# Computed Mutational Analysis of a 91-Residue Minibinder Against an FBD Domain-Containing Protein

## Target and starting design

The target is an FBD domain-containing protein from *Gossypium*.

Target sequence: MVRGICDGQLSLQCFQNLKHLNLQFFPETSTTLPYSFIRSLPILHKLVIDNASICQIVQSEGLSDQERHTSAFYQLKELSLSQLPELTFKTFEPSLLSFKILTTLEVSRCHGFINLIAFSTAKCLRLLERLIIDDCEMIEEIIACEAEEIQGGIVFPKLKYLQLSCLPCLASFSLAHHSLEFPVLLMVMVTKCPKMRNFCQGDLSTPRLEQMHLTRDEEGELQWEGDLNTIIKHMFVEMNVQNSEVTEVTDQLPKLE

Starting binder sequence: MSDDDDDDIYVRVNMRFAKDPDASPDEIRRRFEDIIDFFAELLARQLNDGGPPPVVRARVHISRDDDDPRLRFEITASPSDDGETVRRIRV

The predicted pose of the binder on its target:
Amino acid sequence: MVRGICDGQLSLQCFQNLKHLNLQFFPETSTTLPYSFIRSLPILHKLVIDNASICQIVQSEGLSDQERHTSAFYQLKELSLSQLPELTFKTFEPSLLSFKILTTLEVSRCHGFINLIAFSTAKCLRLLERLIIDDCEMIEEIIACEAEEIQGGIVFPKLKYLQLSCLPCLASFSLAHHSLEFPVLLMVMVTKCPKMRNFCQGDLSTPRLEQMHLTRDEEGELQWEGDLNTIIKHMFVEMNVQNSEVTEVTDQLPKLE
Amino acid sequence: MSDDDDDDIYVRVNMRFAKDPDASPDEIRRRFEDIIDFFAELLARQLNDGGPPPVVRARVHISRDDDDPRLRFEITASPSDDGETVRRIRV
């Protein structure tokens, strides 16, 4: 019962009223999702994709230089991406421009990302309420450092929950010198991010932050005083002190002439 | 002939549709049949690795969580040695 030739009309019709879609492929596979399928989801509110070979969420080639309001996913509020090895910053970041009403973004076990969000695109995520990045081996910063033109700061006006977990290469949320404001951020979790030396290079504002879960080995009131950026810097120094105890010989640098 | 599930690949699909009070039962059934056929063909192409679409044995399991109105489809495709294509639905 296979309809190999009925891809355009029947596929579009059967998915036209779909609001929530969760796809999980088994075993670990390089199943390729065709672009015609991605385009057939015009009213999708929630998308979850796990363990697929997909390099684009929104096809950029069909849209040329003009943005179209009729591009797929303009109603998408929740996006969860897991185990998508073909997905990279270069292929994913342009898709974020189509997700203007996105409230939840979760990315886990996607090992092709070095960066996630361009500086200019971050300014467009004005409704984002939850950002979760977990177990991504290669991520070095969340907001990409654009070398040419950094204008102003970034405000995440609605972001209430931020989770950065199991990110072995993460150095900072943003390495560029710009301000970051999280006016309604309530909870931050940063766990197992051993190379994270600060939260950001520029000014940071988190005036309503209530809960910080900044280690998996919480010791009560350890290092809770101060702002988020200061606490993360202290945690980084303390972790490096523990590692330096194994390599104390490096503290005895030879004195050369 | 292999009845061995080691070669199986499958997709678990959870879907929620917008309310469509004007849809007839026949339209709803055709929608689900088309969805199943789409994913069965998608998995069949995976098994052939870019060649002509093979004949596969497709199995569909349909379930619903007790506290969630979404329907869950688990669509499995296996190689078929004798050209048999089978659609099975489990509840």

All structures and outcomes below are computational predictions; no binding was measured in an assay.

## Val11Glu

The Val11Glu variant ranked far worse than the starting design, which served as the first parent and was retained. Val11 sits on the binder's first strand, where its side chain rested against target Phe25. With glutamate there, the model gave no reliable placement of the binder, so no replacement contacts can be described. A likely reason is that a charged side chain is poorly suited to a spot facing an aromatic, nonpolar residue.

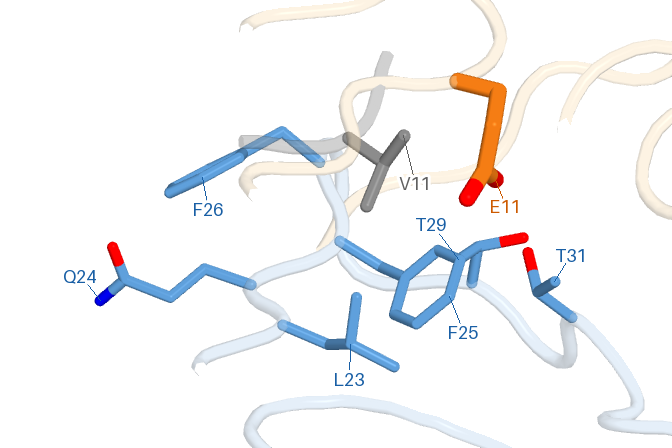
Close-up of Val11Glu laid onto the parent's pose, with the old side chain in gray, the new one in orange and target residues, including Phe25 and Phe26, in blue. Dashes in these pictures mark polar contacts in a single prediction; the text counts only contacts that most of the models share.

## Arg12Lys

Arg12Lys ranked about level with the parent, and the mutation was not carried forward. Residue 12 is on the same binder strand. Before and after the change, its backbone hydrogen-bonded with the backbone of target Gln24, and its side chain lay against target Phe26. Both side chains are long and positively charged, which probably explains why the exchange made so little difference.

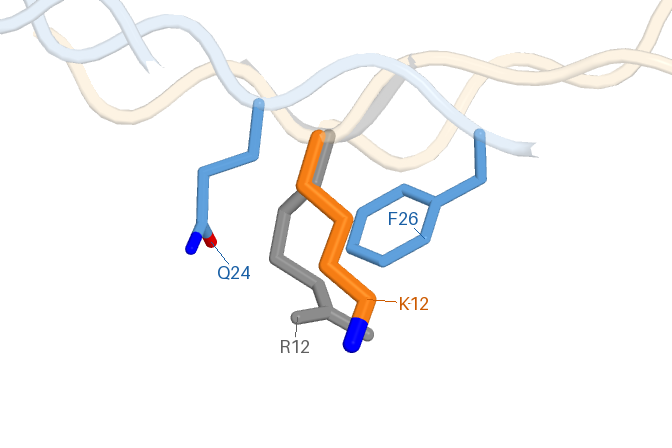
Close-up of Arg12Lys, with target residues Gln24 and Phe26.

## Ile9Tyr

The Ile9Tyr variant was predicted to bind about as tightly as the parent, which stayed in place. Ile9 lies near the start of the binder's first strand and touched target Pro27. Tyrosine kept that contact and added no other. Both side chains offer nonpolar surface to the proline, so the position appears to accept either an aliphatic or an aromatic residue.

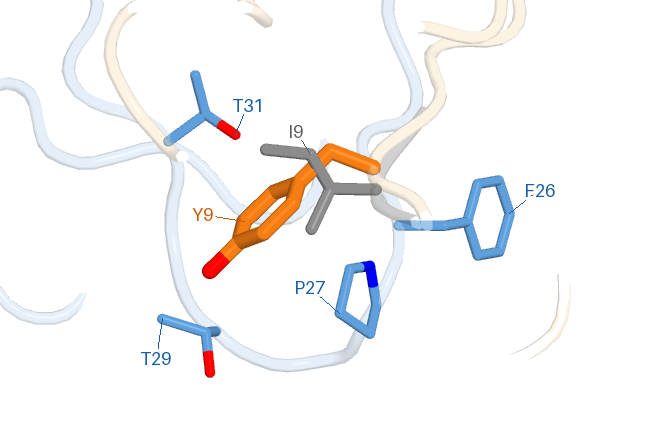
Close-up of Ile9Tyr, with target residues Phe26, Pro27, Thr29 and Thr31.

## Phe38Leu

Phe38Leu was predicted to bind far more weakly, and the parent was kept. Phe38 is on the binder's first helix, where its ring contacted target Phe15 and Phe37. The leucine variant had no dependable predicted pose, so its contacts cannot be compared. Leucine is still hydrophobic, which suggests that greasiness alone is not enough here. The larger, aromatic side chain may be needed to fill the space beside the two target phenylalanines.

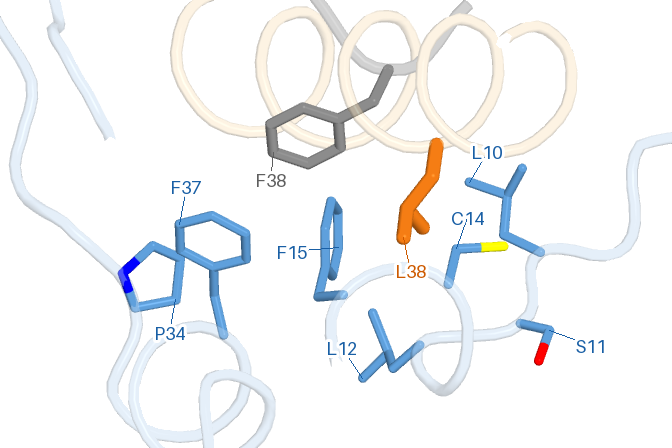
Close-up of Phe38Leu, with target residues including Leu10, Leu12, Phe15 and Phe37.

## Gln46Glu

Gln46Glu ranked better than the parent and replaced it. Residue 46 is on the binder's first helix, facing a polar target loop. The glutamine side chain hydrogen-bonded to both the backbone and the side chain of target Thr31. Glutamate kept those bonds, formed matching ones to the backbone and side chain of target Ser30, and also touched target Thr29. The two residues are similar in size, so the negative charge may be what suits this hydroxyl-rich loop.

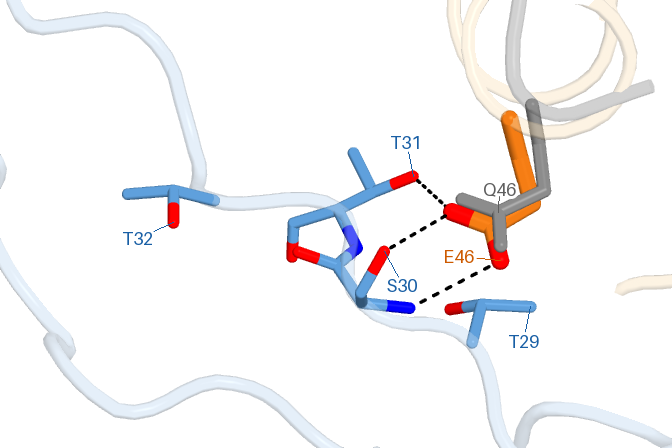
Close-up of Gln46Glu, with target residues Thr29, Ser30, Thr31 and Thr32.

## Tyr10Arg

With Glu46 now in the parent, the Tyr10Arg variant was predicted to bind more tightly still, and it became the new parent. Residue 10 is on the binder's first strand. Its backbone hydrogen bonds with target Phe26 and its side-chain contact with that same residue were present both before and after, so the local contacts do not explain the gain.

Other parts of the interface did shift. Binder Arg45 now touched target Ile5, and binder Asp68 formed a salt bridge with target Lys19, while Glu46 lost its hydrogen bond to the backbone of target Thr31. Whether these shifts produced the improvement is uncertain.

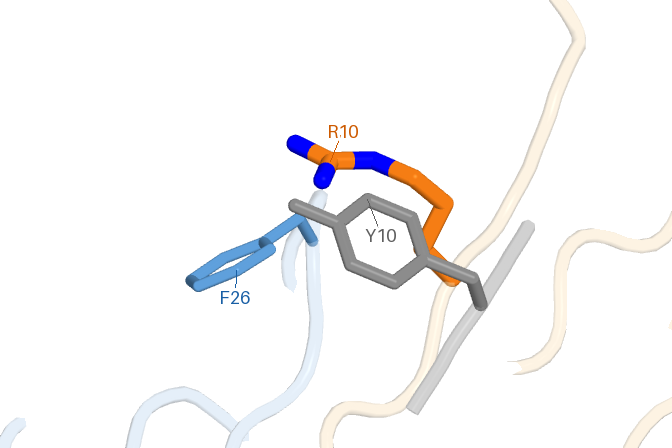
Close-up of Tyr10Arg, with target residue Phe26.

## Arg45Thr

Arg45Thr ranked worse, so the parent carrying Arg10 and Glu46 was retained. Arg45, on the binder's first helix, lay against target Ile5. Threonine made no lasting contact with the target, plausibly because it is too short to reach. Two contacts elsewhere also disappeared: binder Met15 with target Phe15, and the salt bridge between binder Asp68 and target Lys19.

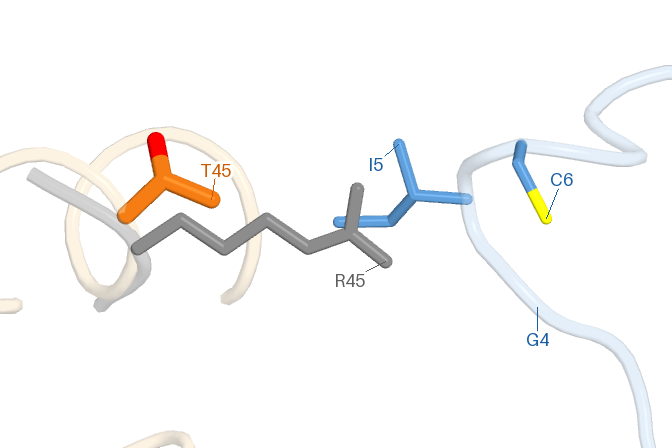
Close-up of Arg45Thr, with target residues Gly4, Ile5 and Cys6.

## Asp68Tyr

The Asp68Tyr variant ranked on a par with the parent, which remained unchanged. Asp68 is in a binder loop and formed a salt bridge with target Lys19. Tyrosine, which lacks the negative charge, lost that bridge and settled on no stable partner. Elsewhere, binder Glu46 gained a contact with target Thr31. The salt bridge therefore seems to contribute little to the predicted binding, although the new Glu46 contact might have offset its loss.

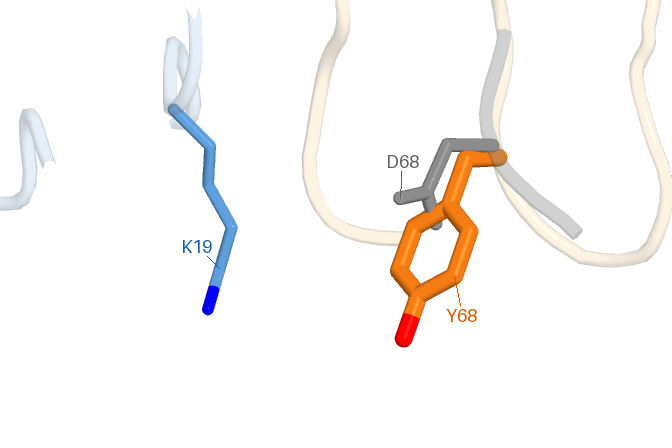
Close-up of Asp68Tyr, with target residue Lys19.

## Arg31Met

Arg31Met was predicted to bind far more weakly than the parent, which was kept. Arg31 is on the binder's first helix and touched target Cys14, a contact that methionine preserved. The losses lay elsewhere: binder Met15 no longer met target Phe15, the hydrogen bond from binder Asp20 to target Asn17 was gone, and binder Arg45 came away from target Ile5. Methionine removes a positive charge, but no charged partner for Arg31 was seen on the target. The contacts do not fully explain so large a drop.

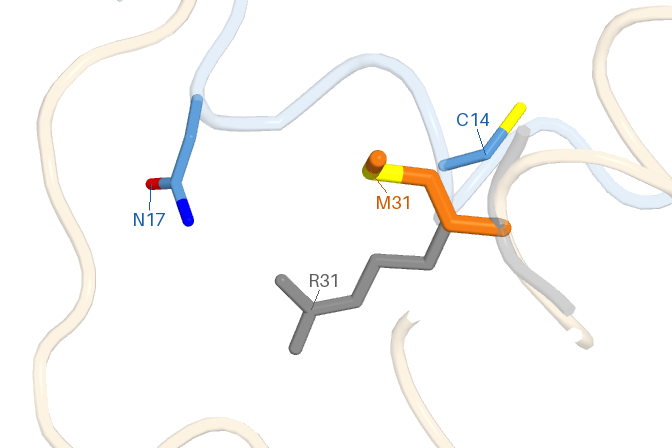
Close-up of Arg31Met, with target residues Cys14 and Asn17.

## Ala18His

Ala18His ranked worse, and the parent stayed as it was. Ala18 is in the loop just after the binder's first strand. Its backbone hydrogen-bonded with the backbone of target Asn17, and its small side chain sat against target Lys19. Histidine retained both interactions. However, the variant lost the contact between binder Met15 and target Phe15, the hydrogen bond from binder Asp20 to target Asn17, and the salt bridge from binder Asp68 to target Lys19. The bulkier side chain may have disturbed a tight edge of the interface.

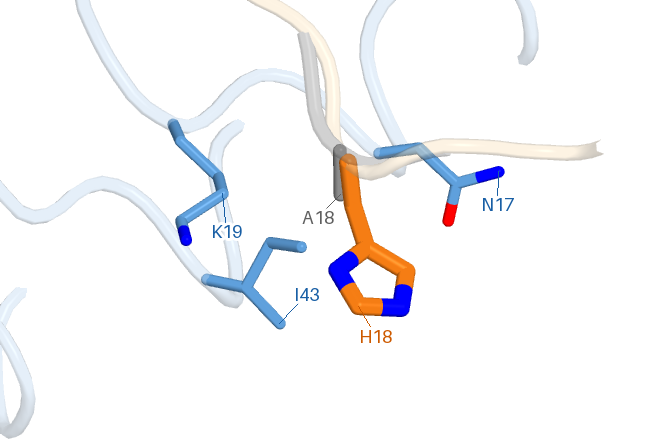
Close-up of Ala18His, with target residues Asn17, Lys19 and Ile43.

## Arg57Glu

Arg57Glu left the predicted ranking essentially unchanged, and the mutation was not adopted. Arg57 lies on the binder's second strand and had no stable contact with the target; neither did glutamate. The only recorded difference was a contact gained between binder Glu46 and target Thr31. Reversing the charge probably mattered little because this side chain is not part of the interface.

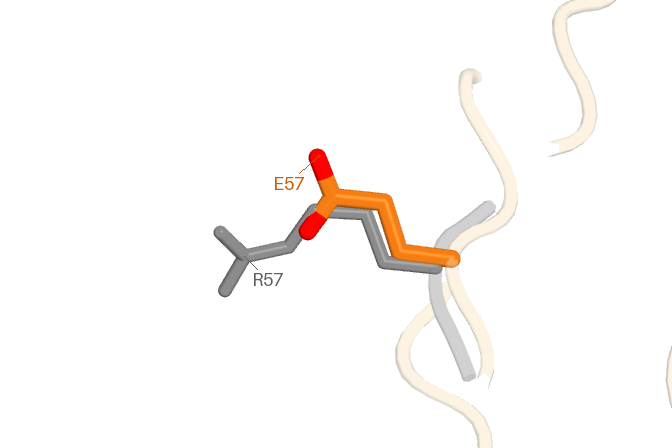
Close-up of Arg57Glu, with no target residue near enough to be drawn.

## Val11Ile

The Val11Ile variant ranked about the same as the parent, which was retained. At this first-strand position, isoleucine rested against target Phe25 just as valine had. The result contrasts with the severe predicted loss for Val11Glu. Together, the two variants suggest that the position tolerates a slightly larger aliphatic side chain but not a charged one.

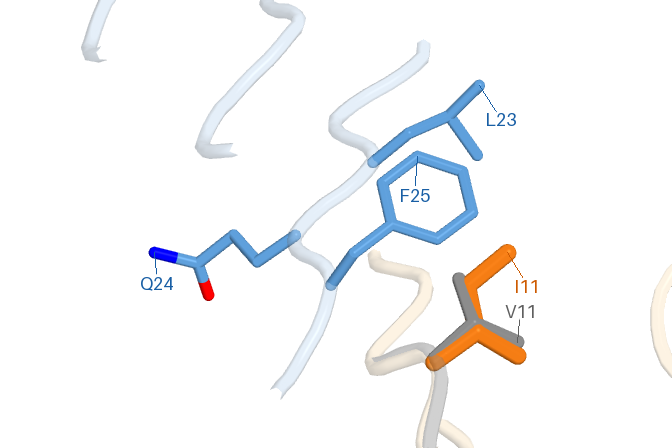
Close-up of Val11Ile, with target residues Leu23, Gln24 and Phe25.

## Phe39Ile

Phe39Ile ranked far worse, leaving the parent in place. Phe39 is on the binder's first helix, next to Phe38, and touched target Phe15 and Leu23. No trustworthy pose was predicted for the isoleucine variant, so the fate of those contacts is unknown. As with Phe38Leu, the replacement was hydrophobic but smaller and not aromatic, which may leave the space beside Phe15 and Leu23 poorly filled.

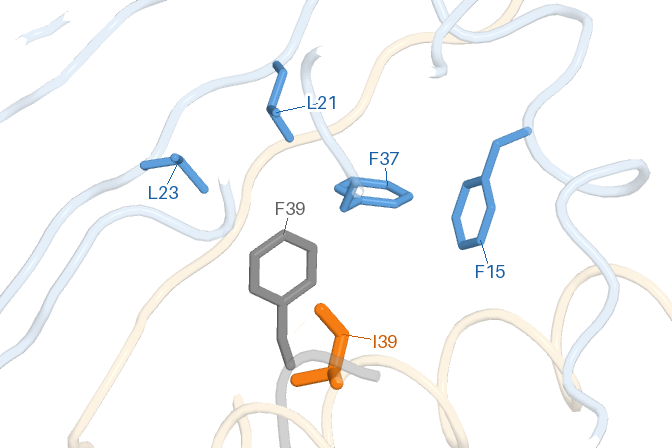
Close-up of Phe39Ile, with target residues Phe15, Leu21, Leu23 and Phe37.

## Phe17Tyr

Phe17Tyr was predicted to bind more weakly, and the parent was not replaced. Phe17, near the end of the binder's first strand, lay against target Asn17 and Leu18. Tyrosine kept both contacts, and its side chain gained a hydrogen bond to the backbone of target Cys14. Even so, the contact between binder Met15 and target Phe15, the hydrogen bond from binder Asp20 to target Asn17, and the Asp68–Lys19 salt bridge were all lost. The added polar group may have cost more than its new bond returned.

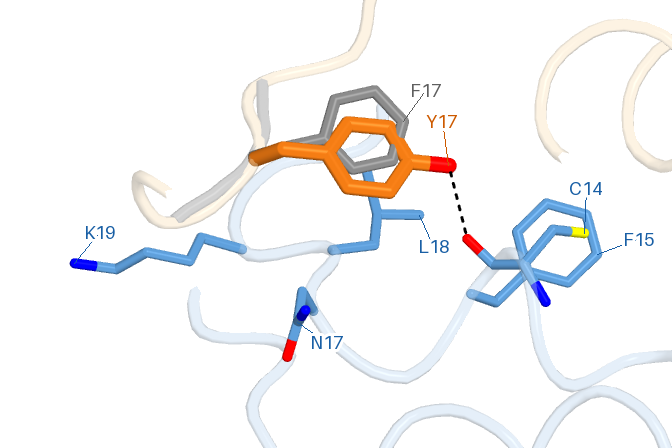
Close-up of Phe17Tyr, with target residues including Cys14, Asn17 and Leu18.

## Final design

The best-ranked design was the parent carrying Gln46Glu + Tyr10Arg. It ranked better than the starting design, and its predicted interface was confident.

Final binder sequence: MSDDDDDDIRVRVNMRFAKDPDASPDEIRRRFEDIIDFFAELLARELNDGGPPPVVRARVHISRDDDDPRLRFEITASPSDDGETVRRIRV

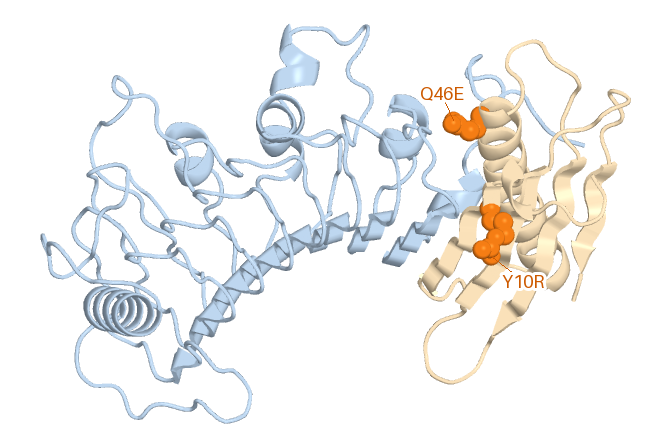
The whole final complex, with the target in pale blue, the binder in pale orange and the side chains that differ from the start shown as orange spheres.

## What this target wants from a binder

The predictions favor a binder that pairs its first strand with the target's strand from Lys19 to Phe26 and lays its first helix over a hydrophobic patch.

On the helix, positions 38 and 39 called for phenylalanine. In the final model, Phe38 reached target Ile5, Leu10, Leu12, Phe15 and Phe37, while Phe39 met Phe15 and Leu23. Smaller aliphatic replacements are best avoided at both. Position 46 favored glutamate, facing target Thr29, Ser30 and Thr31. Arginine was preferred over threonine at position 45, beside target Ile5, and over methionine at position 31, though the reason at position 31 remains unclear.

On the strand, position 11 needed an aliphatic side chain against target Phe25, and glutamate should be avoided. Position 17 favored phenylalanine over tyrosine, and position 18, in the adjoining loop, favored alanine over histidine. Position 10 favored arginine over tyrosine, for reasons the contacts do not settle. Positions 9 and 12 were more forgiving: isoleucine or tyrosine served at the first, arginine or lysine at the second.

Positions 57 and 68 tolerated the changes tried, so they look like poor places to seek large gains. Finally, a new hydrogen bond did not guarantee a better prediction, as Phe17Tyr showed; keeping the surrounding contacts intact may matter as much.